# Greasy Centre, Charged Rim: A Minibinder on a PTS EIIA Domain

The target is a PTS EIIA type-2 domain-containing protein from Enterobacterales, part of the phosphate relay that bacteria use to import sugars. The binder is a minibinder of 87 residues.

Target sequence: MQLNSLLDARLLHLHQAPLQRDVLFRQIAGQLLSEELVTESYADALIAREQDHPTAMPLETMGVAIPHVDIEHIRQPKLVVVTCPEGIEFYQAEDPELTMRVQVIFFLLLNEKDAHLEFLMKLISLFQKTDEMNQLLSSASREAVMQLLANNLA

Starting binder sequence: SLNEKKERFKQVILSRFYQFLKKNIDELSFDDIIQVLILLVKVLREVDEVYDAGQELDEIIVRIRLESDGIVREWILRIKASDPIIN

Computed backbone of the complex, before any changes:
């Protein structure tokens, strides 16, 4: 599996205005469908999965989420990154009755379990690097964010 | 130093979670894998909080036991017991 094939500057949405979670999910899903990266079933599956198994979790200085679907909905493996400094309201993975603000969202478009496991572990390791995560959130440059992601996830 | 113990413990935890996922990959759905990784993030944050507060490793294990489901809690305790540097 090649990490460079997961990263695509057109799938970086930096400094988004705050939206309701499902509005954002449908906007992202619409882009992904139009680019033939996902199936027509992706949008509904994404919303249902986050409702059923929330993914928002607190890091040291921000909230993150990793919305995902089962592999059958993904045509091409990709990472979508959305940053929103004001945050978007999500339910917490640890306690789905509680909400939190999420500033960085990683949409996981993955179509194999074993081949992507190393990438997923590198993503978790990136969450531990507070300075890198702060740089990711603060940057308005697609090229700077692409470099940061390549340095940490490759 | 205390920071070196923290980083060593976090690396052992990361390695054990990876080995668990790799060994069980065929039996886990993709959502199962993501939920294990979300738990991993929580565990790593708990380690940071305890060490940053100047507390002992044994207090980390007690907090994890109180806040995690029994299967993952048992697994974290096995990690502690199997690594003489962490112990």
């Amino acid at each position: 599996m090649q990490l460079n094939s997961l990263l695509d500057a057109r799938l970086l949405h930096l400094h988004q205005a705050p939206l309701q979670r499902d509005v954002l999910f449908r906007q992202i899903a619409g882009q992904l469908l139009s680019e033939e990266l996902v199936t027509e079933s992706y949008a509904d599956a994404l919303i249902a999965r986050e409702q059923d198994h929330p993914t928002a979790m607190p890091l040291e200085t921000m909230g993150v989420a990793i919305p995902h679907v089962d592999i059958e909905h993904i045509r091409q493996p990709k990472l979508v990154v959305v940053t929103c400094p004001e945050g978007i309201e999500f339910y917490q993975a640890e306690d789905p009755e509680l909400t939190m603000r999420v500033q960085v969202i990683f949409f996981l478009l993955l179509n194999e379990k074993d081949a992507h496991l190393e990438f997923l572990m590198k993503l978790i390791s990136l969450f531990q690097k507070t300075d890198e995560m702060n740089q990711l959130l603060s940057s308005a440059s697609r090229e700077a964010v692409m470099q940061l992601l390549a340095n940490n996830l490759a | 130093s205390l920071n070196e113990k923290k980083e060593r413990f976090k690396q052992v935890i990361l390695s054990r979670f990876y080995q668990f996922l790799k060994k069980n990959i065929d039996e886990l759905s993709f959502d199962d894998i993501i939920q294990v990784l979300i738990l991993l993030v929580k565990v790593l944050r708990e380690v940071d909080e305890v060490y940053d507060a100047g507390q002992e490793l044994d207090e980390i294990i007690v907090r994890i036991r109180l806040e995690s489901d029994g299967i993952v809690r048992e697994w974290i305790l096995r990690i502690k017991a199997s690594d003489p540097i962490i112990n």

Every structure here is a computer model, and every verdict on binding is computed from such models, not measured. Whether any of these proteins really binds is unknown.

## The site

The binder lays two helices on the target. At the centre of the site the target is greasy: Met57, Ile66, Leu120, Met121, Ile124 and Phe127. Around that centre lie polar and charged residues: Arg49, His53, His68, Glu94, Lys113, Asp114 and Gln128.

In the starting design, the binder's second helix covers most of the centre with Ile34, Leu37, Ile38, Leu40 and Val41. Its Asp31 pairs with the target's Arg49, and its Lys42 with Glu94. The first helix adds Tyr18 and Leu21 against Leu117, Lys22 beside Asp114, and Ile25 near Lys113. Each design below alters two binder residues and is compared with the current lead, the best design up to that point.

## Along the second helix

The first design makes two replacements in the second helix, leucine 40 to valine and leucine 44 to lysine. In the starting design, Leu40 rests on the target's Ile124 and Leu44 on Gln128.

This design is inferior by the score, so the starting design remains the current lead. Val40 still meets Ile124 and Lys44 still meets Gln128, while the binder's Arg45 gains a salt bridge with Glu94. The contacts kept do not account for the drop; one possibility is that the shorter valine fills less space beside Ile124.

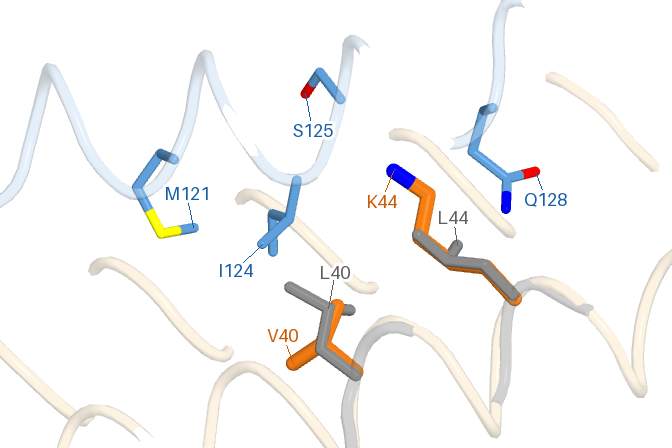
Leucine 44 to lysine and leucine 40 to valine, with the target's Met121, Ile124, Ser125 and Gln128; the old side chains are gray, the new ones orange and the target's residues blue. Dashes in these pictures mark polar contacts in a single prediction; some don't hold up in repeat predictions, and the text doesn't count them.

The next design carries aspartate 31 to glutamate and isoleucine 34 to threonine. Asp31 forms a salt bridge with the target's Arg49 and hydrogen bonds to His53 and His68. Ile34 sits against Ile66, His68 and Leu120.

The pair is predicted to be tolerated, level with the current lead, which does not change. Glu31 keeps the salt bridge and the bond to His68 but loses the one to His53; Thr34 keeps Ile66 and His68 but no longer reaches Leu120. Glutamate carries the same negative charge as aspartate, which probably explains why the pairing with Arg49 survives.

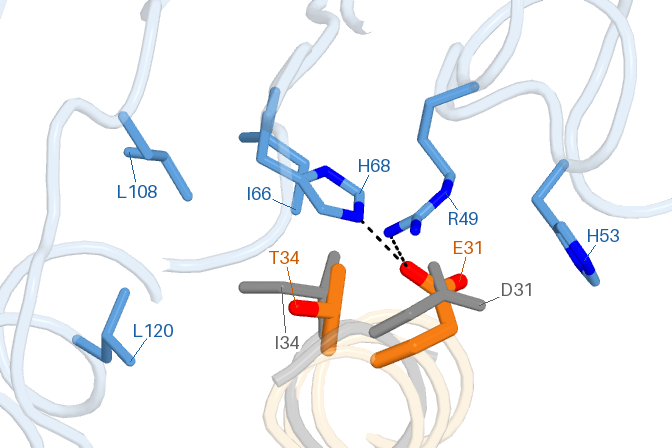
Aspartate 31 to glutamate and isoleucine 34 to threonine, with the target's Arg49, His53, Ile66, His68, Leu108 and Leu120.

## Around Lys113 and His68

Now isoleucine 25 to glutamate, near the end of the first helix, is combined with leucine 44 to arginine. Ile25 lies over the target's Lys113 and Asp114, and its backbone hydrogen-bonds to Lys113. Leu44 touches Gln128.

This design outperforms the starting design in silico and becomes the current lead. Glu25 keeps the backbone bond to Lys113 but now places a negative charge near Asp114, which should not help by itself. Arg44 still covers Gln128, and the binder's Gln35 gains a hydrogen bond to His53, although the salt bridges from Lys22 and Lys42 are lost. The contacts do not explain the gain, and neither replacement can claim it alone.

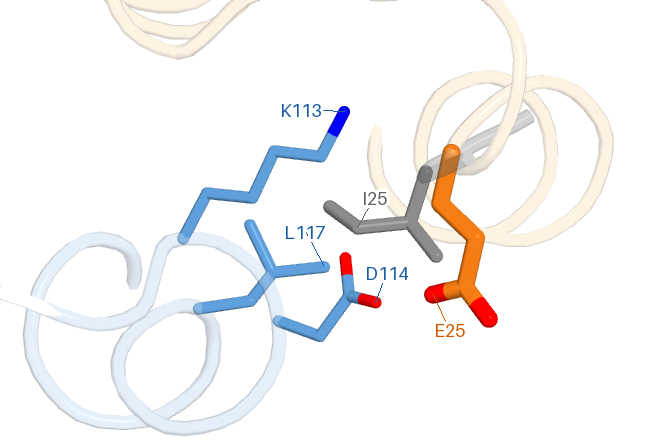
Isoleucine 25 to glutamate, with the target's Lys113, Asp114 and Leu117.

From this lead, isoleucine 34 to histidine is paired with leucine 40 to glutamate. Ile34 still sits against Ile66, His68 and Leu120, and Leu40 against Ile124.

The pair is predicted to be severely damaging, and the lead stands. The whole binder shifts on the target. His34 hydrogen-bonds to the backbone of Thr55 but leaves His68 and Leu120, while Glu40 bonds to Gln128 instead of covering Ile124. A likely reason is that a charged glutamate is a poor substitute for leucine beside a greasy isoleucine.

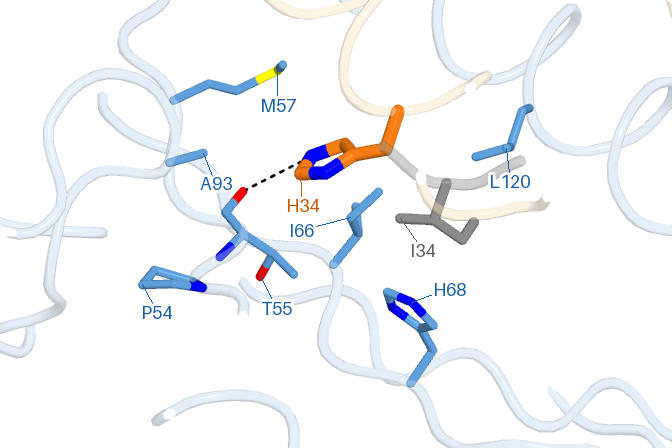
Isoleucine 34 to histidine, with the target's Pro54, Thr55, Met57, Ile66, His68, Ala93 and Leu120.

Two leucines come next: phenylalanine 30 to leucine and arginine 45 to leucine. In the lead, Phe30 lies against the target's His68, Leu110 and Lys113. Arg45 hydrogen-bonds to the backbone of Pro58 and forms a salt bridge with Glu94.

Expected affinity is about unchanged, and the lead keeps its place. Leu30 holds on to Leu110 and Lys113 but gives up His68. Leu45 turns to Leu59 and Gln128, and the binder's Lys42 picks up a salt bridge with Glu94. That new pairing may make up for the charge lost at position 45.

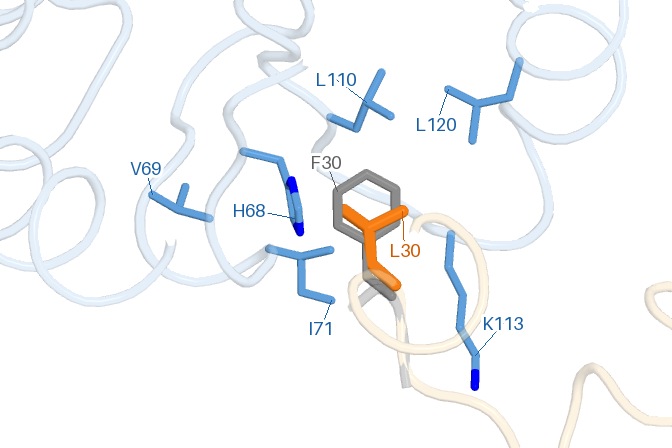
Phenylalanine 30 to leucine, with the target's His68, Val69, Ile71, Leu110, Lys113 and Leu120.

The same phenylalanine is then altered differently, phenylalanine 30 to asparagine, together with leucine 28 to glutamate in the loop between the helices. Leu28 contributes a backbone hydrogen bond to Lys113.

The design is expected to reduce affinity sharply, so it is set aside. Glu28 loses the backbone bond and only grazes Lys113 and Asp114. Asn30 still meets Leu110, and its side chain bonds to the backbone of Glu112 and Asp114. Those bonds evidently do not compensate in the model, perhaps because small, polar asparagine cannot replace a greasy side chain here, as leucine could.

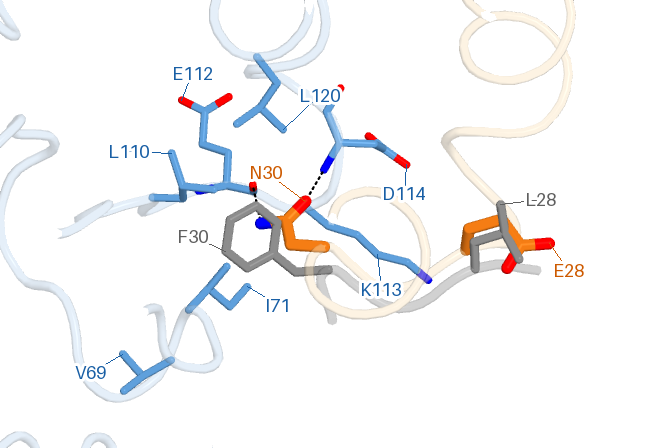
Phenylalanine 30 to asparagine and leucine 28 to glutamate, with the target's Val69, Ile71, Leu110, Glu112, Lys113, Asp114 and Leu120.

## Against Leu120 and Ile124

Isoleucine 34 to leucine is a subtle replacement, keeping the same atoms but branching them differently. With it comes arginine 45 to lysine. The old residues are those of the lead: Ile34 on Ile66, His68 and Leu120, and Arg45 bound to Pro58 and Glu94.

In silico, this design underperforms the current lead, which is retained. Leu34 exchanges Ile66 for Leu108, and Lys45 rests on Pro58 without the hydrogen bond or the salt bridge. The different shape of leucine may suit this spot less well, though the two replacements cannot be separated.

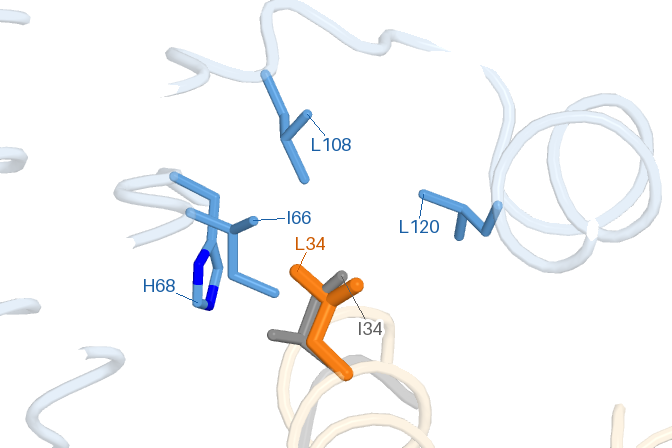
Isoleucine 34 to leucine, with the target's Ile66, His68, Leu108 and Leu120.

Next, aspartate 31 to alanine removes a charge, and leucine 37 to tyrosine adds an aromatic ring. Asp31 holds Arg49, His53 and His68 as before; Leu37 covers Leu120 and Ile124.

The two together are predicted to diminish binding by a wide margin, and the lead is unchanged. Tyr37 actually gathers more contacts, reaching Ile66, Met121 and Phe127 and hydrogen-bonding to the backbone of Leu120 and Ile124. Ala31 has only glancing contact with the target. The likeliest cost is the missing negative charge opposite Arg49, which glutamate had preserved.

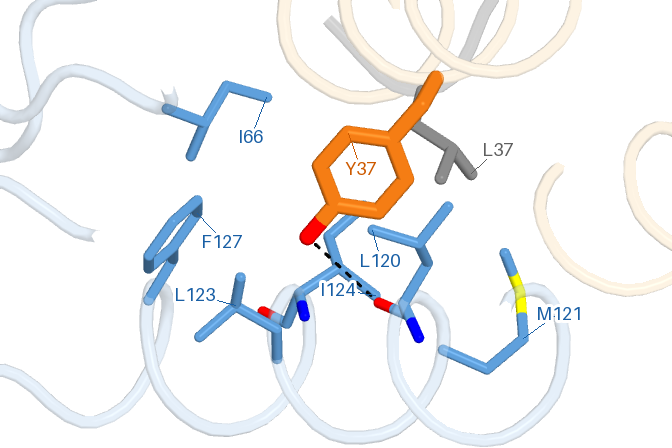
Leucine 37 to tyrosine, with the target's Ile66, Leu120, Met121, Leu123, Ile124 and Phe127.

Position 37 is trimmed in the following design, leucine 37 to alanine, while glutamate 25 to isoleucine restores the starting residue. Glu25 has its backbone bond to Lys113 and its uneasy closeness to Asp114.

By the score this design is on a par with the lead, and nothing is carried forward. Ile25 regains its contact with Lys113 and keeps the backbone bond. Ala37, though shorter, still meets Leu120 and Ile124, and the binder's Val41 gains Phe127. Alanine is small but nonpolar, which may be why the greasy centre accepts it.

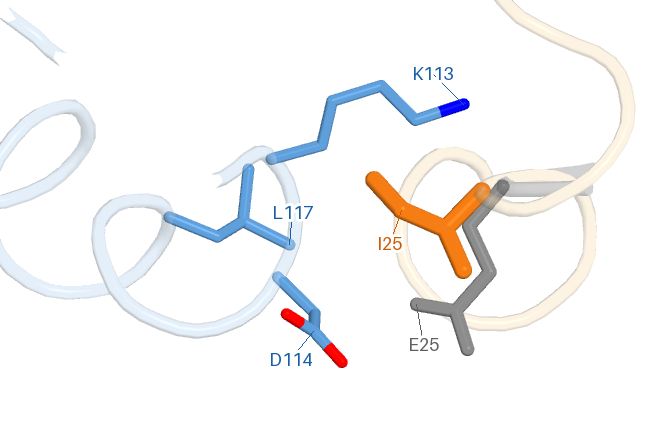
Glutamate 25 to isoleucine, with the target's Lys113, Asp114 and Leu117.

Isoleucine 34 to tyrosine then puts an aromatic ring against Ile66, His68 and Leu120. It is joined by lysine 42 to valine, which takes away a positive charge resting on Glu94.

Predicted binding falls steeply, and the lead remains. The model does not place either new side chain reliably, so there are no contacts to interpret. Tyrosine is much bulkier than isoleucine and may simply not fit.

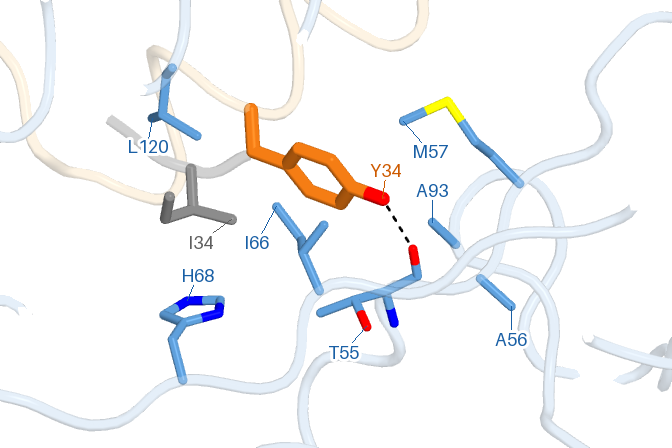
Isoleucine 34 to tyrosine, with the target's Thr55, Ala56, Met57, Ile66, His68, Ala93 and Leu120.

## Gln128 and the first helix

Two residues that meet the target's Gln128 change together: lysine 10 to tyrosine and arginine 44 to alanine. Lys10 hydrogen-bonds to Gln128, and Arg44 lies against it.

The design is far inferior by the score, and the lead holds. Tyr10 and Ala44 both still touch Gln128, but the hydrogen bond is gone. Elsewhere, the binder's Gln35 loses His53 and Arg45 loses its bond to the backbone of Pro58. The loss of lysine's polar contact may contribute, but the pair leaves the cause open.

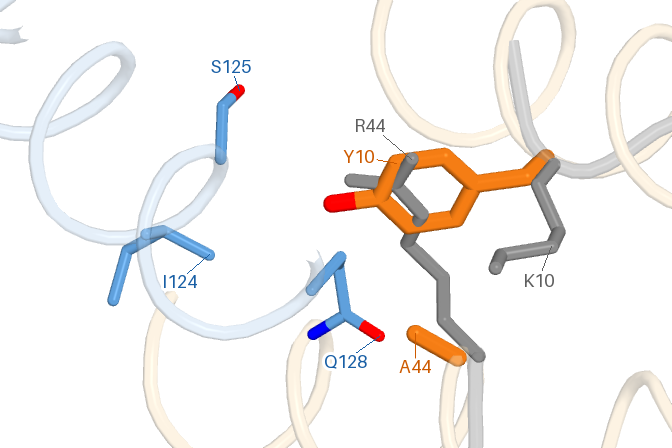
Lysine 10 to tyrosine and arginine 44 to alanine, with the target's Ile124, Ser125 and Gln128.

Glutamate 25 to tryptophan brings the largest side chain to the Lys113 end, alongside leucine 37 to methionine. The residues replaced are Glu25, near Lys113 and Asp114, and Leu37, over Leu120 and Ile124.

The combination is predicted to be strongly damaging, so the lead survives. Yet Trp25 keeps the backbone bond, hydrogen-bonds to Asp114 and adds Leu117, while Met37 keeps both of its neighbours. Only Gln35's hydrogen bond to His53 disappears. The contacts do not explain so large a fall; the sheer size of tryptophan is one possible cause.

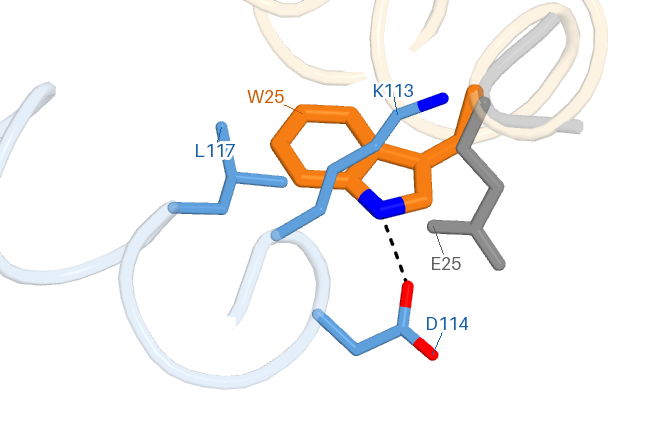
Glutamate 25 to tryptophan, with the target's Lys113, Asp114 and Leu117.

Tyrosine 18 to serine cuts a first-helix side chain that covers the target's Leu117 and Met121. Arginine 44 to glutamine, by Gln128, accompanies it.

The two are predicted to be tolerated, with no clear change from the lead, which stays. Ser18 has little more than a passing touch on Met121, and Gln44 keeps Gln128. Lys42 gains a salt bridge with Glu94 while Gln35 loses its bond to His53. The new charge pairing may offset some of the lost aromatic surface.

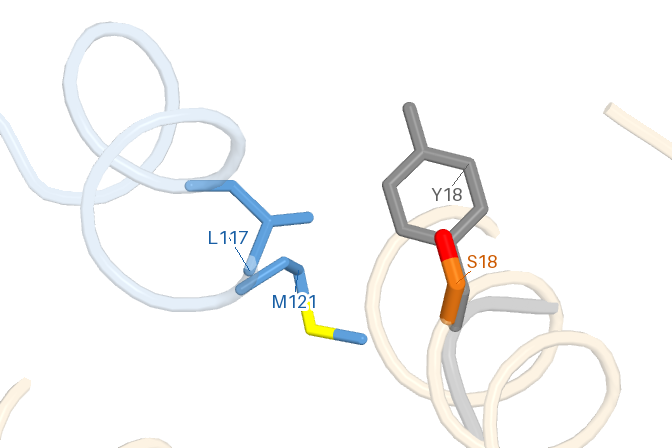
Tyrosine 18 to serine, with the target's Leu117 and Met121.

Leucine 21 to valine shortens another first-helix contact with Leu117, and leucine 37 to histidine brings a polar ring to Leu120 and Ile124.

Affinity is expected to drop heavily, and the lead is kept. Val21 still meets Leu117. His37 touches Ile124 and Phe127 but leaves Leu120, and the hydrogen bonds from Lys10 to Gln128 and from Asp31 to His53 vanish. Polar histidine is probably a poor match for this greasy surface, though valine 21 may share the blame.

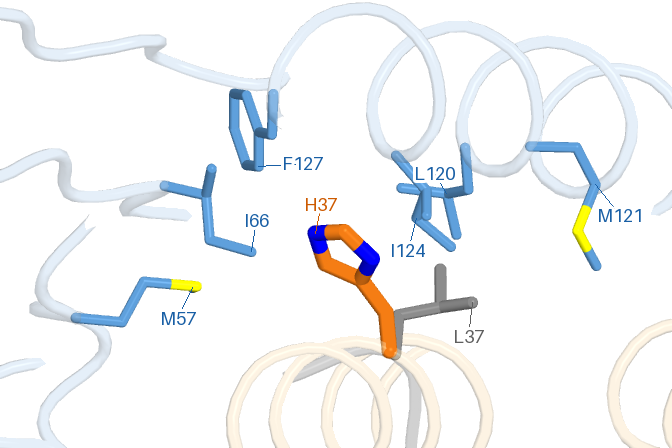
Leucine 37 to histidine, with the target's Met57, Ile66, Leu120, Met121, Ile124 and Phe127.

## The outer contacts

Arginine 44 to leucine returns that position to its starting residue, still over Gln128. Its partner, aspartate 58 to proline, lies in a loop with no steady contact with the target.

The pair is predicted to boost binding, and this design becomes the current lead. Leu44 covers Gln128, Lys10 now rests on that residue as well, and Lys42 forms a salt bridge with Glu94. Pro58 still has no steady contact. Proline is a rigid residue and may steady the loop, but the share of each replacement is unknown.

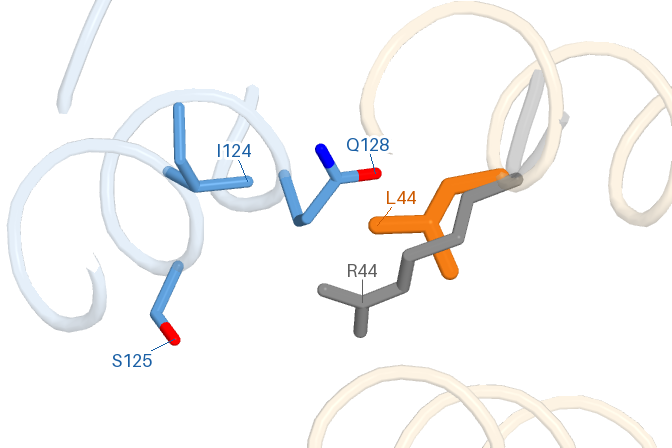
Arginine 44 to leucine, with the target's Ile124, Ser125 and Gln128.

On this new lead, serine 29 to alanine is combined with glutamine 35 to methionine. Ser29 has only slight contact with Lys113; Gln35 lies against His53 and hydrogen-bonds to it.

The outcome is neutral in silico, and the lead does not move. Ala29 is as peripheral as serine was. Met35 still covers His53 without the hydrogen bond, so contact by a flexible, nonpolar chain may be enough there.

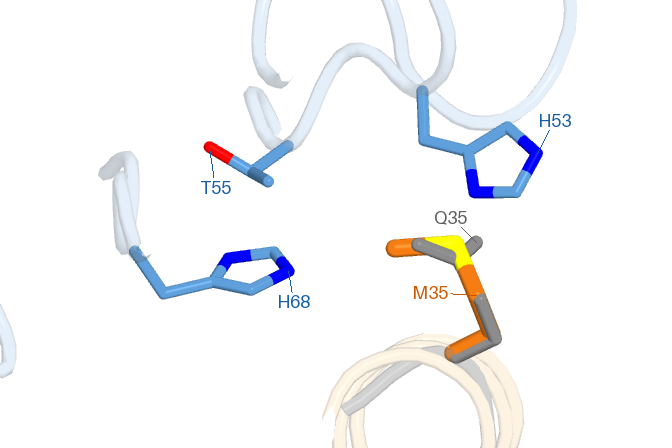
Glutamine 35 to methionine, with the target's His53, Thr55 and His68.

Tyrosine 18 to lysine revisits the first helix, where the tyrosine covers Leu117 and Met121. Aspartate 48 to asparagine changes a residue that just brushes Gln128.

This design scores about level with the lead, which is retained. Lys18 keeps Met121, loses Leu117 and forms a salt bridge with Glu118; Asn48 remains marginal. The attraction between opposite charges probably offsets the lost aromatic contact.

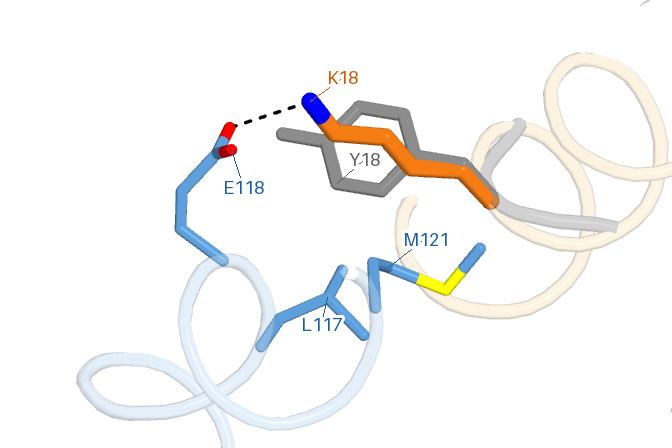
Tyrosine 18 to lysine, with the target's Leu117, Glu118 and Met121.

The overall best is therefore the design with glutamate 25 and proline 58, its leucine 44 the same as at the start. It is predicted to be far superior to the starting design.

Final binder sequence: SLNEKKERFKQVILSRFYQFLKKNEDELSFDDIIQVLILLVKVLREVDEVYDAGQELPEIIVRIRLESDGIVREWILRIKASDPIIN

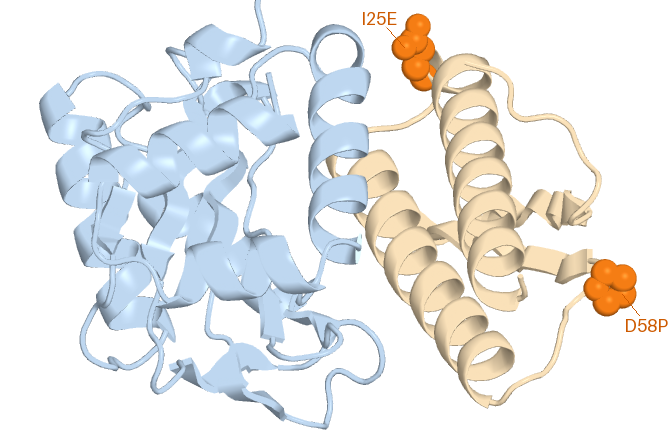
The whole final complex, with the target pale blue, the binder pale orange and the side chains that differ from the start shown as orange spheres.

## What this target wants from a binder

The predictions favor a greasy second helix over the target's centre. Position 34 sits best as isoleucine; threonine holds level, while the designs with leucine, histidine or tyrosine there all fall, each with a second replacement that may share the blame. Position 37 wants a nonpolar side chain, and even alanine serves. The designs with tyrosine, histidine or methionine there fare much worse, but always in company. Position 40 is best left as leucine, and position 30 accepts phenylalanine or leucine, with asparagine a poor prospect.

At the rim, charge matters most at position 31: a negative side chain facing Arg49 and the histidines is worth keeping, as either aspartate or glutamate. Lysine at positions 10 and 42 suits Gln128 and Glu94, though neither was tested alone. Leu28's backbone bond to Lys113 also looks worth protecting.

Other positions are more forgiving. Position 18 accepts tyrosine, serine or lysine, and position 35 glutamine or methionine. At position 25, glutamate belongs to the best design, yet isoleucine holds level in one pairing; tryptophan is the one to avoid. Position 44 touches Gln128 with every side chain tried, so contact there says little about rank. Proline 58 is a reminder that a residue away from the interface may matter too, though its own effect remains unproven.